# Redesigning a minibinder for a bacteriocin immunity protein

The surface covered by this binder is a stretch of helices and a connecting loop on a bacteriocin immunity protein from Ligilactobacillus. Aromatic and aliphatic side chains lie there among charged ones.

Target sequence: MIKSKKYLAAKANELVAAFAKQAPANPNLEEVIKQAQAELEARQIAPQNIVEQLVLDSYRICRLSHLKVNDEAFQLLKEMEALSRERSILPFFRYDPWT

Starting minibinder, 78 residues: MSKEEFKKIALDIISGMFYIFGPGDQDYLFDFIINHEFPGDEDVKAEARSLLKRAKEAVKNAKSDEEARAAIEKVVNQ

Computed backbone of the complex, before any changes:
Amino acid sequence: MIKSKKYLAAKANELVAAFAKQAPANPNLEEVIKQAQAELEARQIAPQNIVEQLVLDSYRICRLSHLKVNDEAFQLLKEMEALSRERSILPFFRYDPWT
Amino acid sequence: MSKEEFKKIALDIISGMFYIFGPGDQDYLFDFIINHEFPGDEDVKAEARSLLKRAKEAVKNAKSDEEARAAIEKVVNQ
């Protein structure tokens, strides 16, 4: 299914905010989450690319710092990765009329 | 990529998936990670998936994180 940019941005905001609450406490992880939220607010990078980078960064930080994620955080990482694969109709519909 | 380099990277990725995330759908995030680690190398990714399958079998009787890591290391280094 093809999704509007407004829908994708809203879903990304929801998932990143939930991940911020469930993620293990770590300064580097908090920083990449904060960066993703700032990028979503700036609306200059596609939401799919923002969450893709956050998932990659989160995995690397957790691996390098030996952080375990709980079941909720793991589910959120899966949902953000799924969102990163969503198609947008940007070339055909330059504007989402509901933005 | 050398065989030794591949084994080191695969061990790190597979051990990380089991240690960091615990039980669950490791296949999903594993594919995401190896697609970014080995872009365009379909033979390498197929070998990494084969290693994950063997690692899952090897860890099913492990009683601790330490036993699980040792079992994974044995599989990867075979």

Every structure and binding outcome here was predicted by a model that scores interfaces, and none was measured. A script chose the changes to the binder, and each mutant was built on and compared with the best design so far, the incumbent.

## 1. Tyr19→Arg and Leu29→Tyr

Tyr19 sat in the binder's first helix and Leu29 in its second. Their partners were unknown, because the model could not place the starting design reliably. The mutant was inferior by the score. Its placement was also uncertain, leaving no contacts to explain the result.

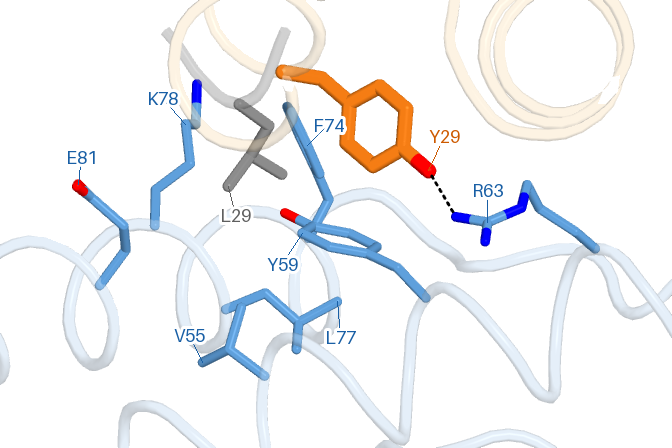
Leu29→Tyr near target Tyr59 and Phe74, with the old side chain gray, the new one orange and target residues blue. These views use one predicted model apiece and draw its polar contacts as dashes; the text follows the consensus of the predictions, so the two can differ.

## 2. Tyr28→Trp

Tyr28, in the second helix, likewise had no assignable partners. Tryptophan brought a large predicted gain, and this mutant became the incumbent. The binder now had a defined position, with Trp28 against target Phe74, Leu77, Lys78 and Glu81. The broader indole ring probably covered more of this patch, including the nonpolar stems of the charged residues.

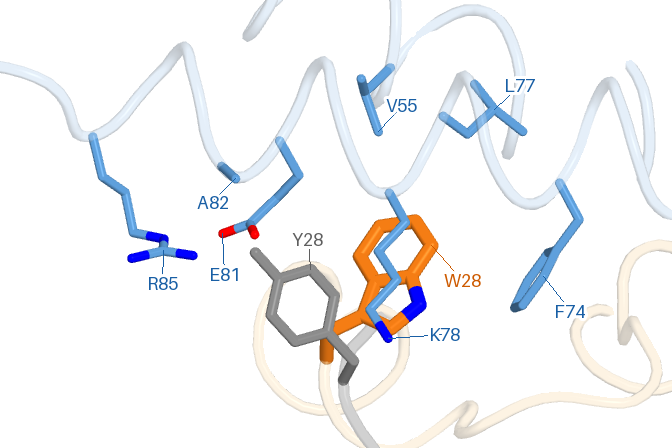
Tyr28→Trp with target Phe74, Leu77, Lys78 and Glu81.

## 3. Tyr19→Phe and Trp28→Lys

Tyr19 rested against target His66, and Trp28 covered the patch around target Phe74. The mutant came out behind in the prediction. Phe19 only grazed target Lys68, while Lys28 gave up the ring's packing and put a positive charge near target Arg85. Lost burial and repulsion were plausible causes, though neither change was isolated.

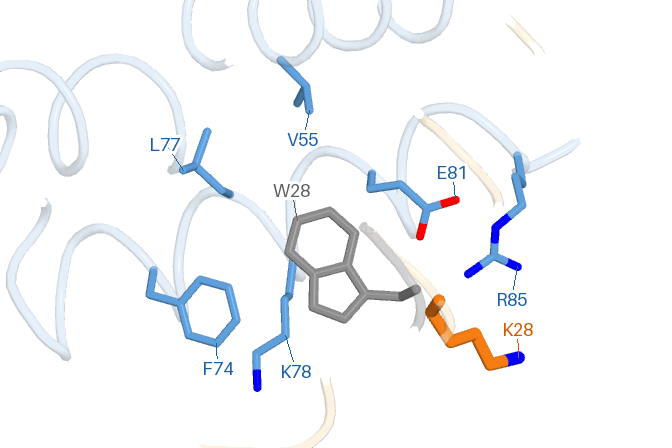
Trp28→Lys with target Phe74, Glu81 and Arg85.

## 4. Ile9→Val and Ile20→Ala

In the first helix, Ile9 had no consistent target contact, whereas Ile20 lay against target Cys62. The mutant was superior by the score, and both changes were kept. Val9 stayed out of the interface, and Ala20 formed a main-chain hydrogen bond with the backbone of target Val69. A smaller side chain may have fitted more easily beside the target's loop.

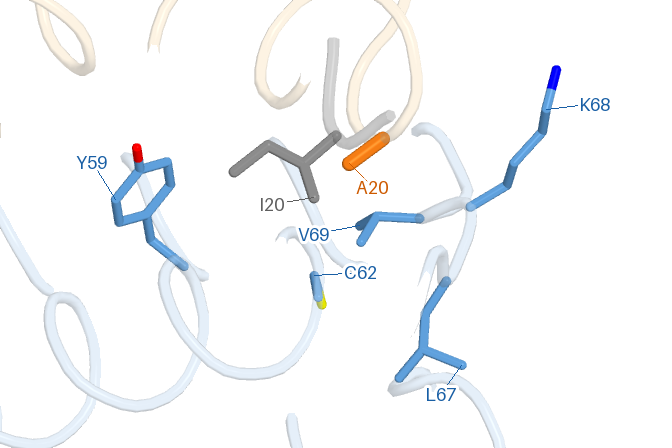
Ile20→Ala with target Cys62 and Val69.

## 5. Ile13→Leu

Ile13, in the first helix, brushed target Tyr59 and Arg63. Leucine came out about level in the prediction, so the incumbent stayed. Leu13 lay against Tyr59 and hydrogen-bonded to it through its own backbone, while binder Phe21 reached target Leu77. These extra contacts brought no evident benefit.

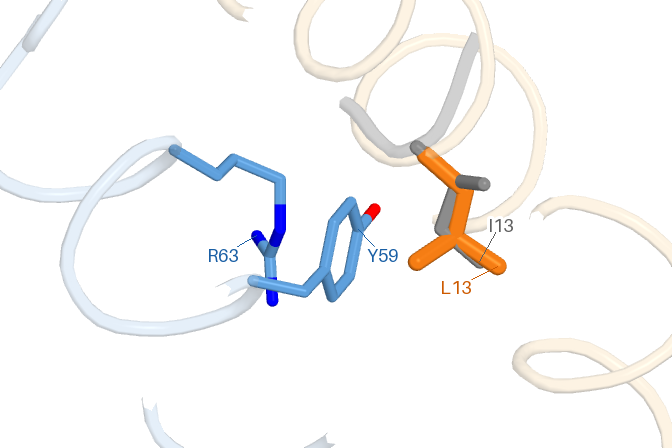
Ile13→Leu with target Tyr59 and Arg63.

## 6. Tyr19→Phe and Glu37→Lys

Tyr19 touched target His66 and Lys68, and Glu37, in the second helix, formed a salt bridge with target Arg60. The result was a predicted loss. The backbone of Phe19 hydrogen-bonded to Lys68, but Lys37 found no lasting partner. Reversing the charge opposite an arginine seemed the likelier cost.

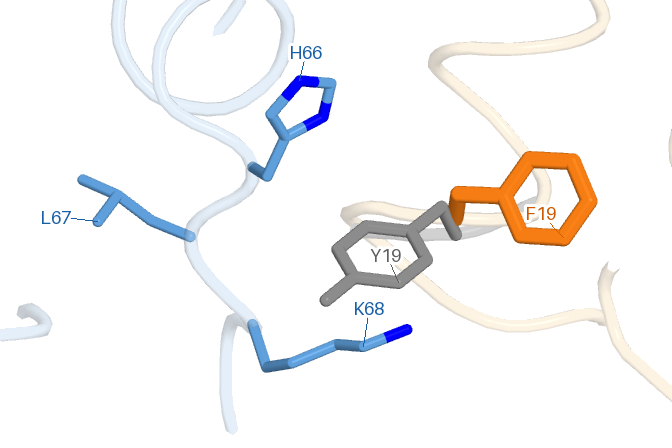
Tyr19→Phe with target His66, Leu67 and Lys68.

## 7. Ala20→Ile

Ala20 was linked to target Val69 by its backbone hydrogen bond. Restoring isoleucine was inferior by the score. Yet Ile20 kept that bond and pressed against target Tyr59, Cys62, Arg63 and Val69, so the bond alone could not explain alanine's advantage. Binder Tyr19 lost its contact with target Lys68, hinting that extra bulk disturbed the fit along the loop.

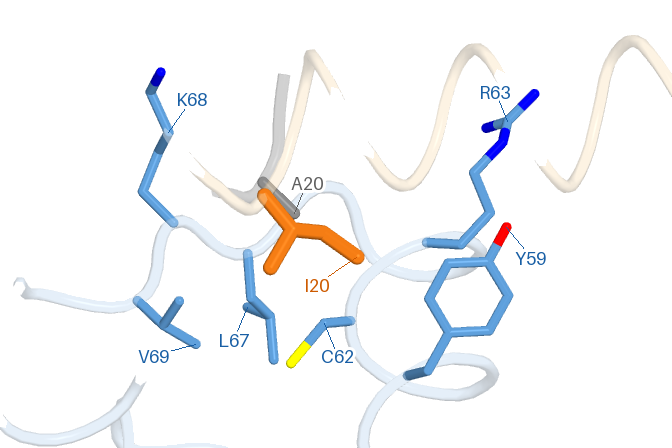
Ala20→Ile with target Tyr59, Cys62, Arg63 and Val69.

## 8. Gly16→Ser and Glu37→Tyr

Gly16, in the first helix, skimmed target Arg63, while Glu37 paired with target Arg60. This mutant fell far behind in the prediction. Ser16 sat against Arg63, and Tyr37 made only glancing contact with it. Losing the salt bridge probably hurt, and a side chain in glycine's place may have added crowding.

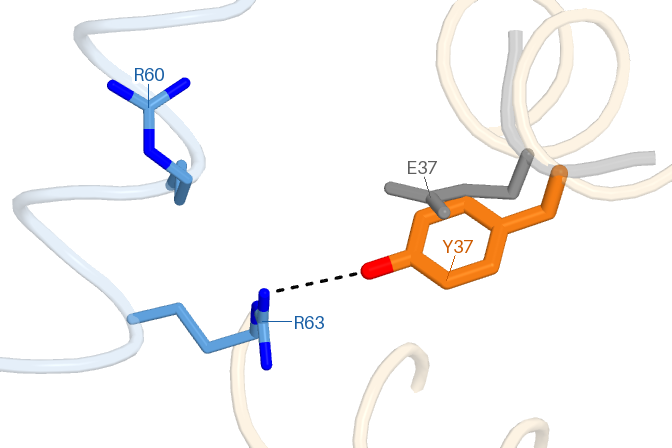
Glu37→Tyr with target Arg60 and Arg63.

## 9. Ala20→Ile and Ile33→Leu

Ala20 bonded to the backbone of target Val69, and Ile33, in the second helix, leaned on target Tyr59. Together the changes gave a predicted loss. Leu33 still met Tyr59, while Ile20 touched target Cys62 and Arg63 without the backbone bond. Binder Tyr19 again let go of target Lys68, so Ile20 may have accounted for the result.

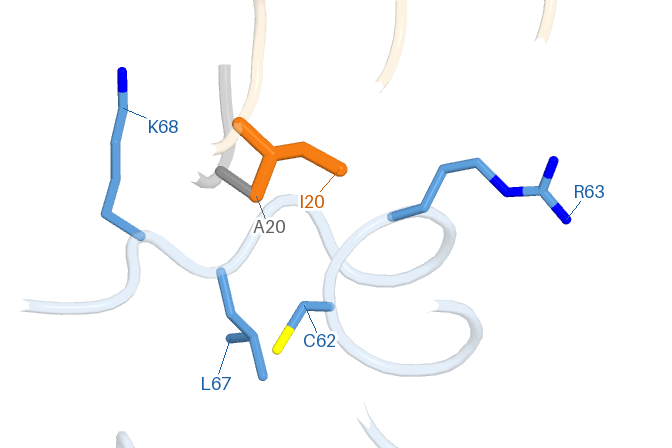
Ala20→Ile with target Cys62, Arg63 and Lys68.

## 10. Phe21→Met and Phe32→Gln

Phe21, in the first helix, nestled among target Tyr59, Val69 and Phe74. Phe32, in the second, covered target Glu52, Val55, Leu56 and Glu81. The mutant was far inferior by the score and could no longer be placed reliably. Flexible methionine and polar glutamine presumably could not replace the rings' hydrophobic packing, though their separate costs were unknown.

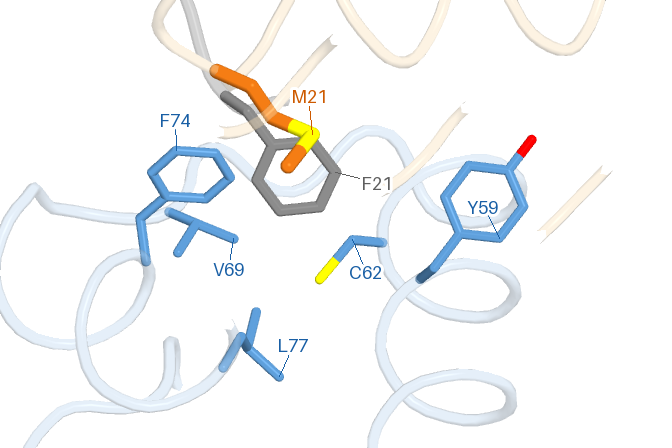
Phe21→Met, overlaid on the incumbent's pose, with target Tyr59, Val69 and Phe74.

## 11. Asp12→His and Glu37→Pro

Asp12, in the first helix, lightly touched target Arg63, and Glu37 bridged to target Arg60. A large predicted loss followed, with no dependable binding position. Proline removes the negative charge and lacks the backbone hydrogen that helices rely on, which made it the stronger suspect.

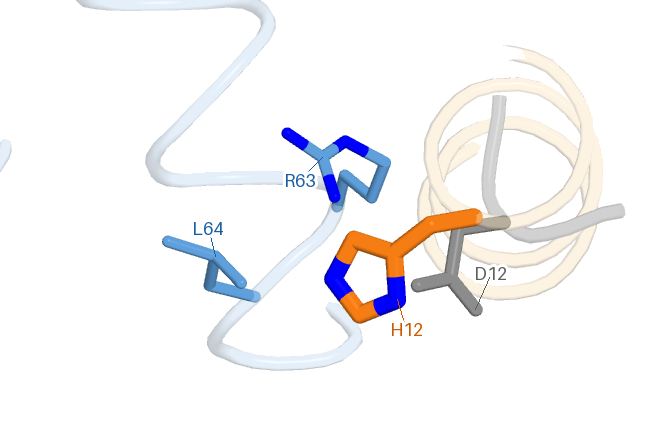
Asp12→His, overlaid on the incumbent's pose, with target Arg63 and Leu64.

## 12. Gln26→Thr and Leu29→Met

Both old residues lay in the second helix and only grazed target Phe74. The mutant came out far ahead in the prediction and became the incumbent. Thr26 remained marginal, but Met29 settled against Phe74, and binder Phe21 reached target Leu77. Methionine's unbranched chain may have completed the hydrophobic cluster, although threonine could also have contributed.

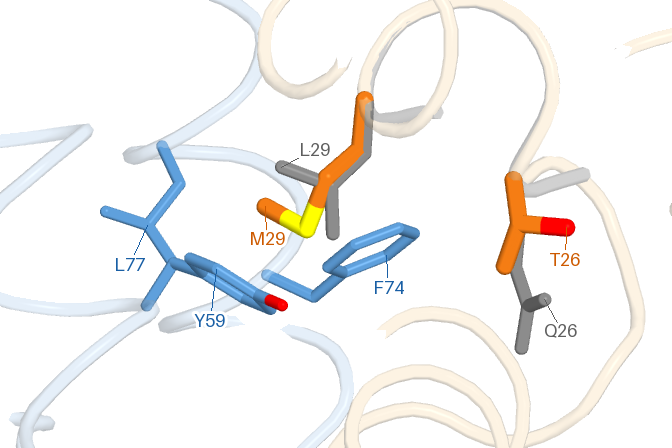
Leu29→Met and Gln26→Thr with target Tyr59, Phe74 and Leu77.

## 13. Ala20→Ile and Trp28→Arg

Ala20 held its bond to target Val69, and Trp28 spanned target Phe74, Leu77, Lys78 and Glu81. The predicted loss was large. Ile20 kept the bond and added packing. Arg28 formed a salt bridge with Glu81 but left the hydrophobic residues and approached target Arg85. Binder Glu37 also lost its bridge to target Arg60, so several costs probably accumulated.

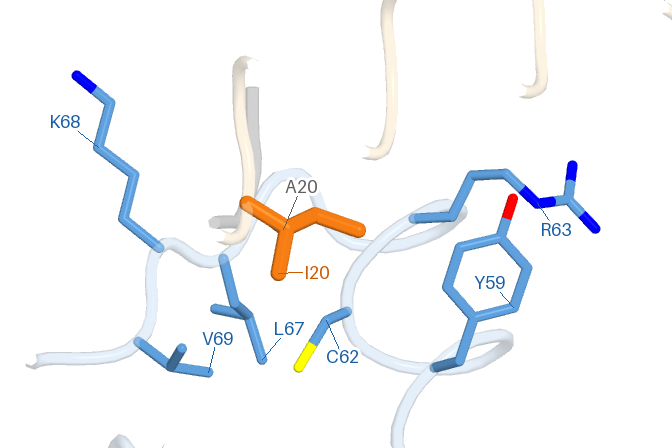
Ala20→Ile with target Tyr59, Cys62, Arg63 and Val69.

## 14. Phe21→Trp and Thr26→Leu

Phe21 fitted among target Tyr59, Val69, Phe74 and Leu77, while Thr26 just reached Phe74. By the score, this mutant was far inferior, and its position on the target became uncertain. Tryptophan may have been too large for the space, but an effect of Leu26 could not be excluded.

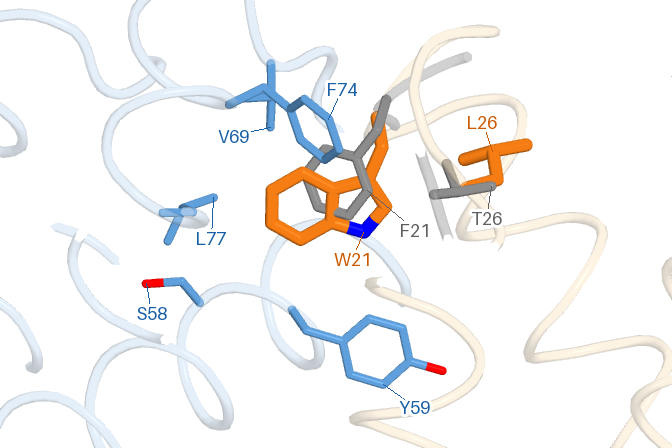
Phe21→Trp and Thr26→Leu with target Tyr59, Val69, Phe74 and Leu77.

## 15. Ile33→Tyr

Ile33 rested on target Tyr59. Tyrosine put the design far behind in the prediction. Tyr33 kept that contact and hydrogen-bonded to target Arg63, which also gained a salt bridge with binder Asp12. The contacts did not explain the loss, though the larger ring may have shifted how the helices sat.

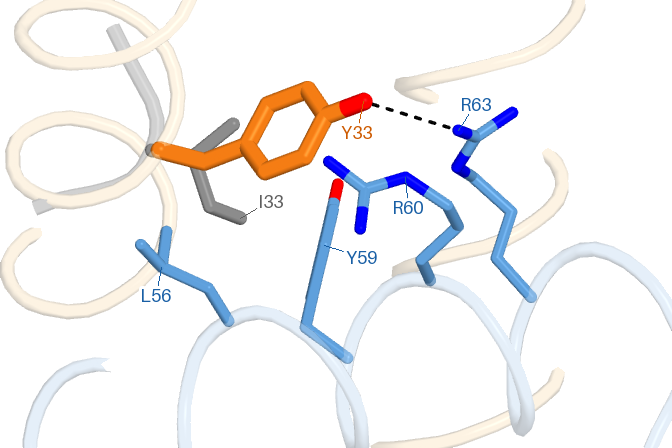
Ile33→Tyr with target Leu56, Tyr59, Arg60 and Arg63.

## 16. Trp28→Arg and Ile33→Phe

Trp28 occupied the patch around target Phe74, and Ile33 met target Tyr59. Changing both produced a large predicted loss. Arg28 paired with target Glu81 but lay near the like-charged Arg85, while Phe33 touched target Leu56 and Tyr59. Binder Phe32 lost contact with Glu81, and binder His36 with target Glu52, suggesting that the second helix sat less snugly.

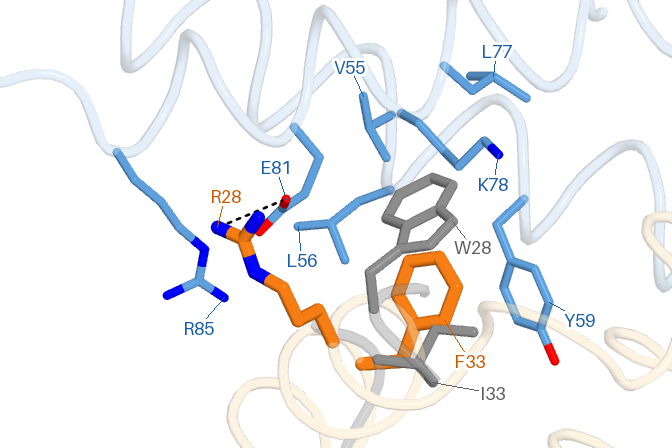
Trp28→Arg and Ile33→Phe with target Leu56, Tyr59, Glu81 and Arg85.

## 17. Tyr19→Phe and Trp28→Arg

Tyr19 lay along target His66 and Lys68, with Trp28 on its usual patch. The mutant was inferior by the score. Phe19 kept both partners and added target Leu67, while Arg28 again bridged to target Glu81 close to Arg85. A salt bridge beside a like charge was apparently a poor exchange for the indole's packing.

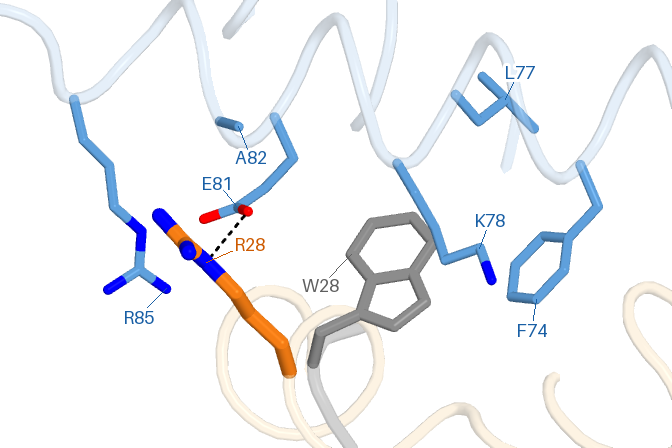
Trp28→Arg with target Phe74, Leu77, Glu81 and Arg85.

## 18. Met17→Ala and Glu37→Asp

Met17, in the first helix, had no regular target partner, and Glu37 paired with target Arg60. The mutant came out far behind in the prediction. Asp37 nevertheless bridged to target Arg60 and Arg63 and hydrogen-bonded to target Tyr59, while binder Phe21 lost target Leu77. The shorter acid may have drawn the binder out of position, or Met17 may have supported its fold.

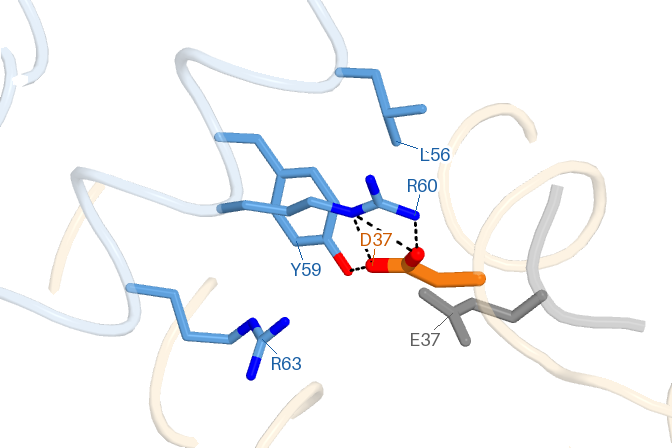
Glu37→Asp with target Tyr59, Arg60 and Arg63.

## 19. Tyr19→Phe

Tyr19 lay against target His66 and Lys68. Removing its hydroxyl left the score essentially unchanged, and the incumbent stayed. Phe19 kept the same contacts, suggesting that the ring was sufficient and that the earlier losses involving Phe19 came from the accompanying changes.

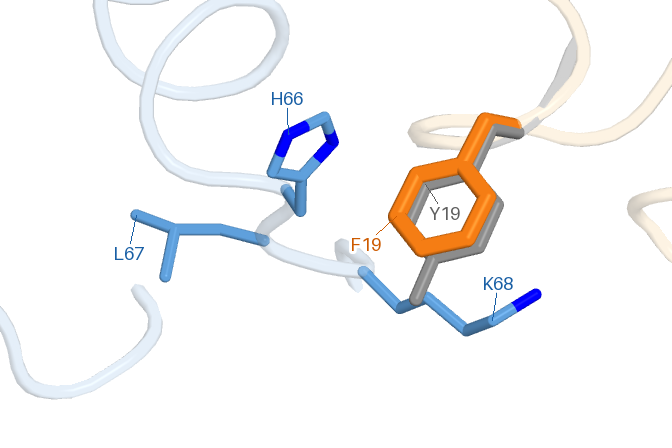
Tyr19→Phe with target His66, Leu67 and Lys68.

## The resulting design

The best design was mutant 12, far superior to the start by the score and with a confidently predicted interface. It carried Ile9→Val, Ile20→Ala, Gln26→Thr, Tyr28→Trp and Leu29→Met.

Final sequence: MSKEEFKKVALDIISGMFYAFGPGDTDWMFDFIINHEFPGDEDVKAEARSLLKRAKEAVKNAKSDEEARAAIEKVVNQ

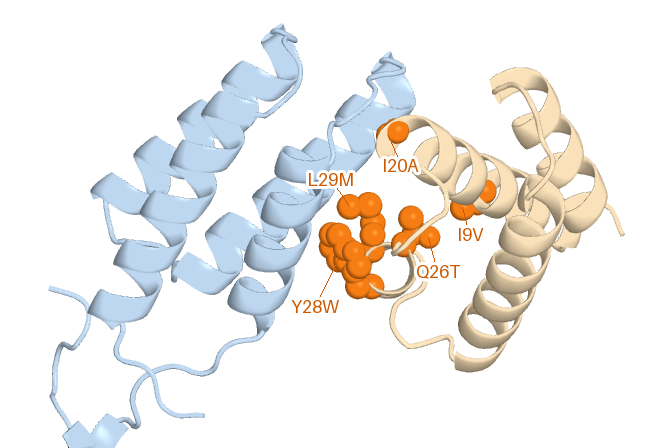
The final complex, with the target pale blue, the binder pale orange and the side chains that differ from the start as orange spheres.

## What this target wants from a binder

The predictions favored a hydrophobic cluster around target Phe74 and Leu77. Tryptophan at binder position 28 had the clearest support, having produced a large gain alone. Phe21 and Met29 joined it, and Phe32 covered target Val55 and Leu56, although the evidence for these came from paired changes.

Nearby, the predictions favored modest size: alanine over isoleucine at binder position 20, beside the backbone of target Val69, and isoleucine over tyrosine at position 33, against target Tyr59. Position 19 accepted either tyrosine or phenylalanine.

Among polar contacts, glutamate at binder position 37 appeared preferred opposite target Arg60. Every mutant replacing it fell behind, though each carried another change. The final model also linked binder His36 to target Glu52, binder Asp25 to target Lys78 and binder Asp65 to target Lys68, but those positions were never varied.

The predictions argued against positive charge at position 28, extra bulk at 20 or 33, and replacing Phe21 and Phe32 together. Added contacts alone were a poor guide, since several mutants gained hydrogen bonds or salt bridges and still came out behind.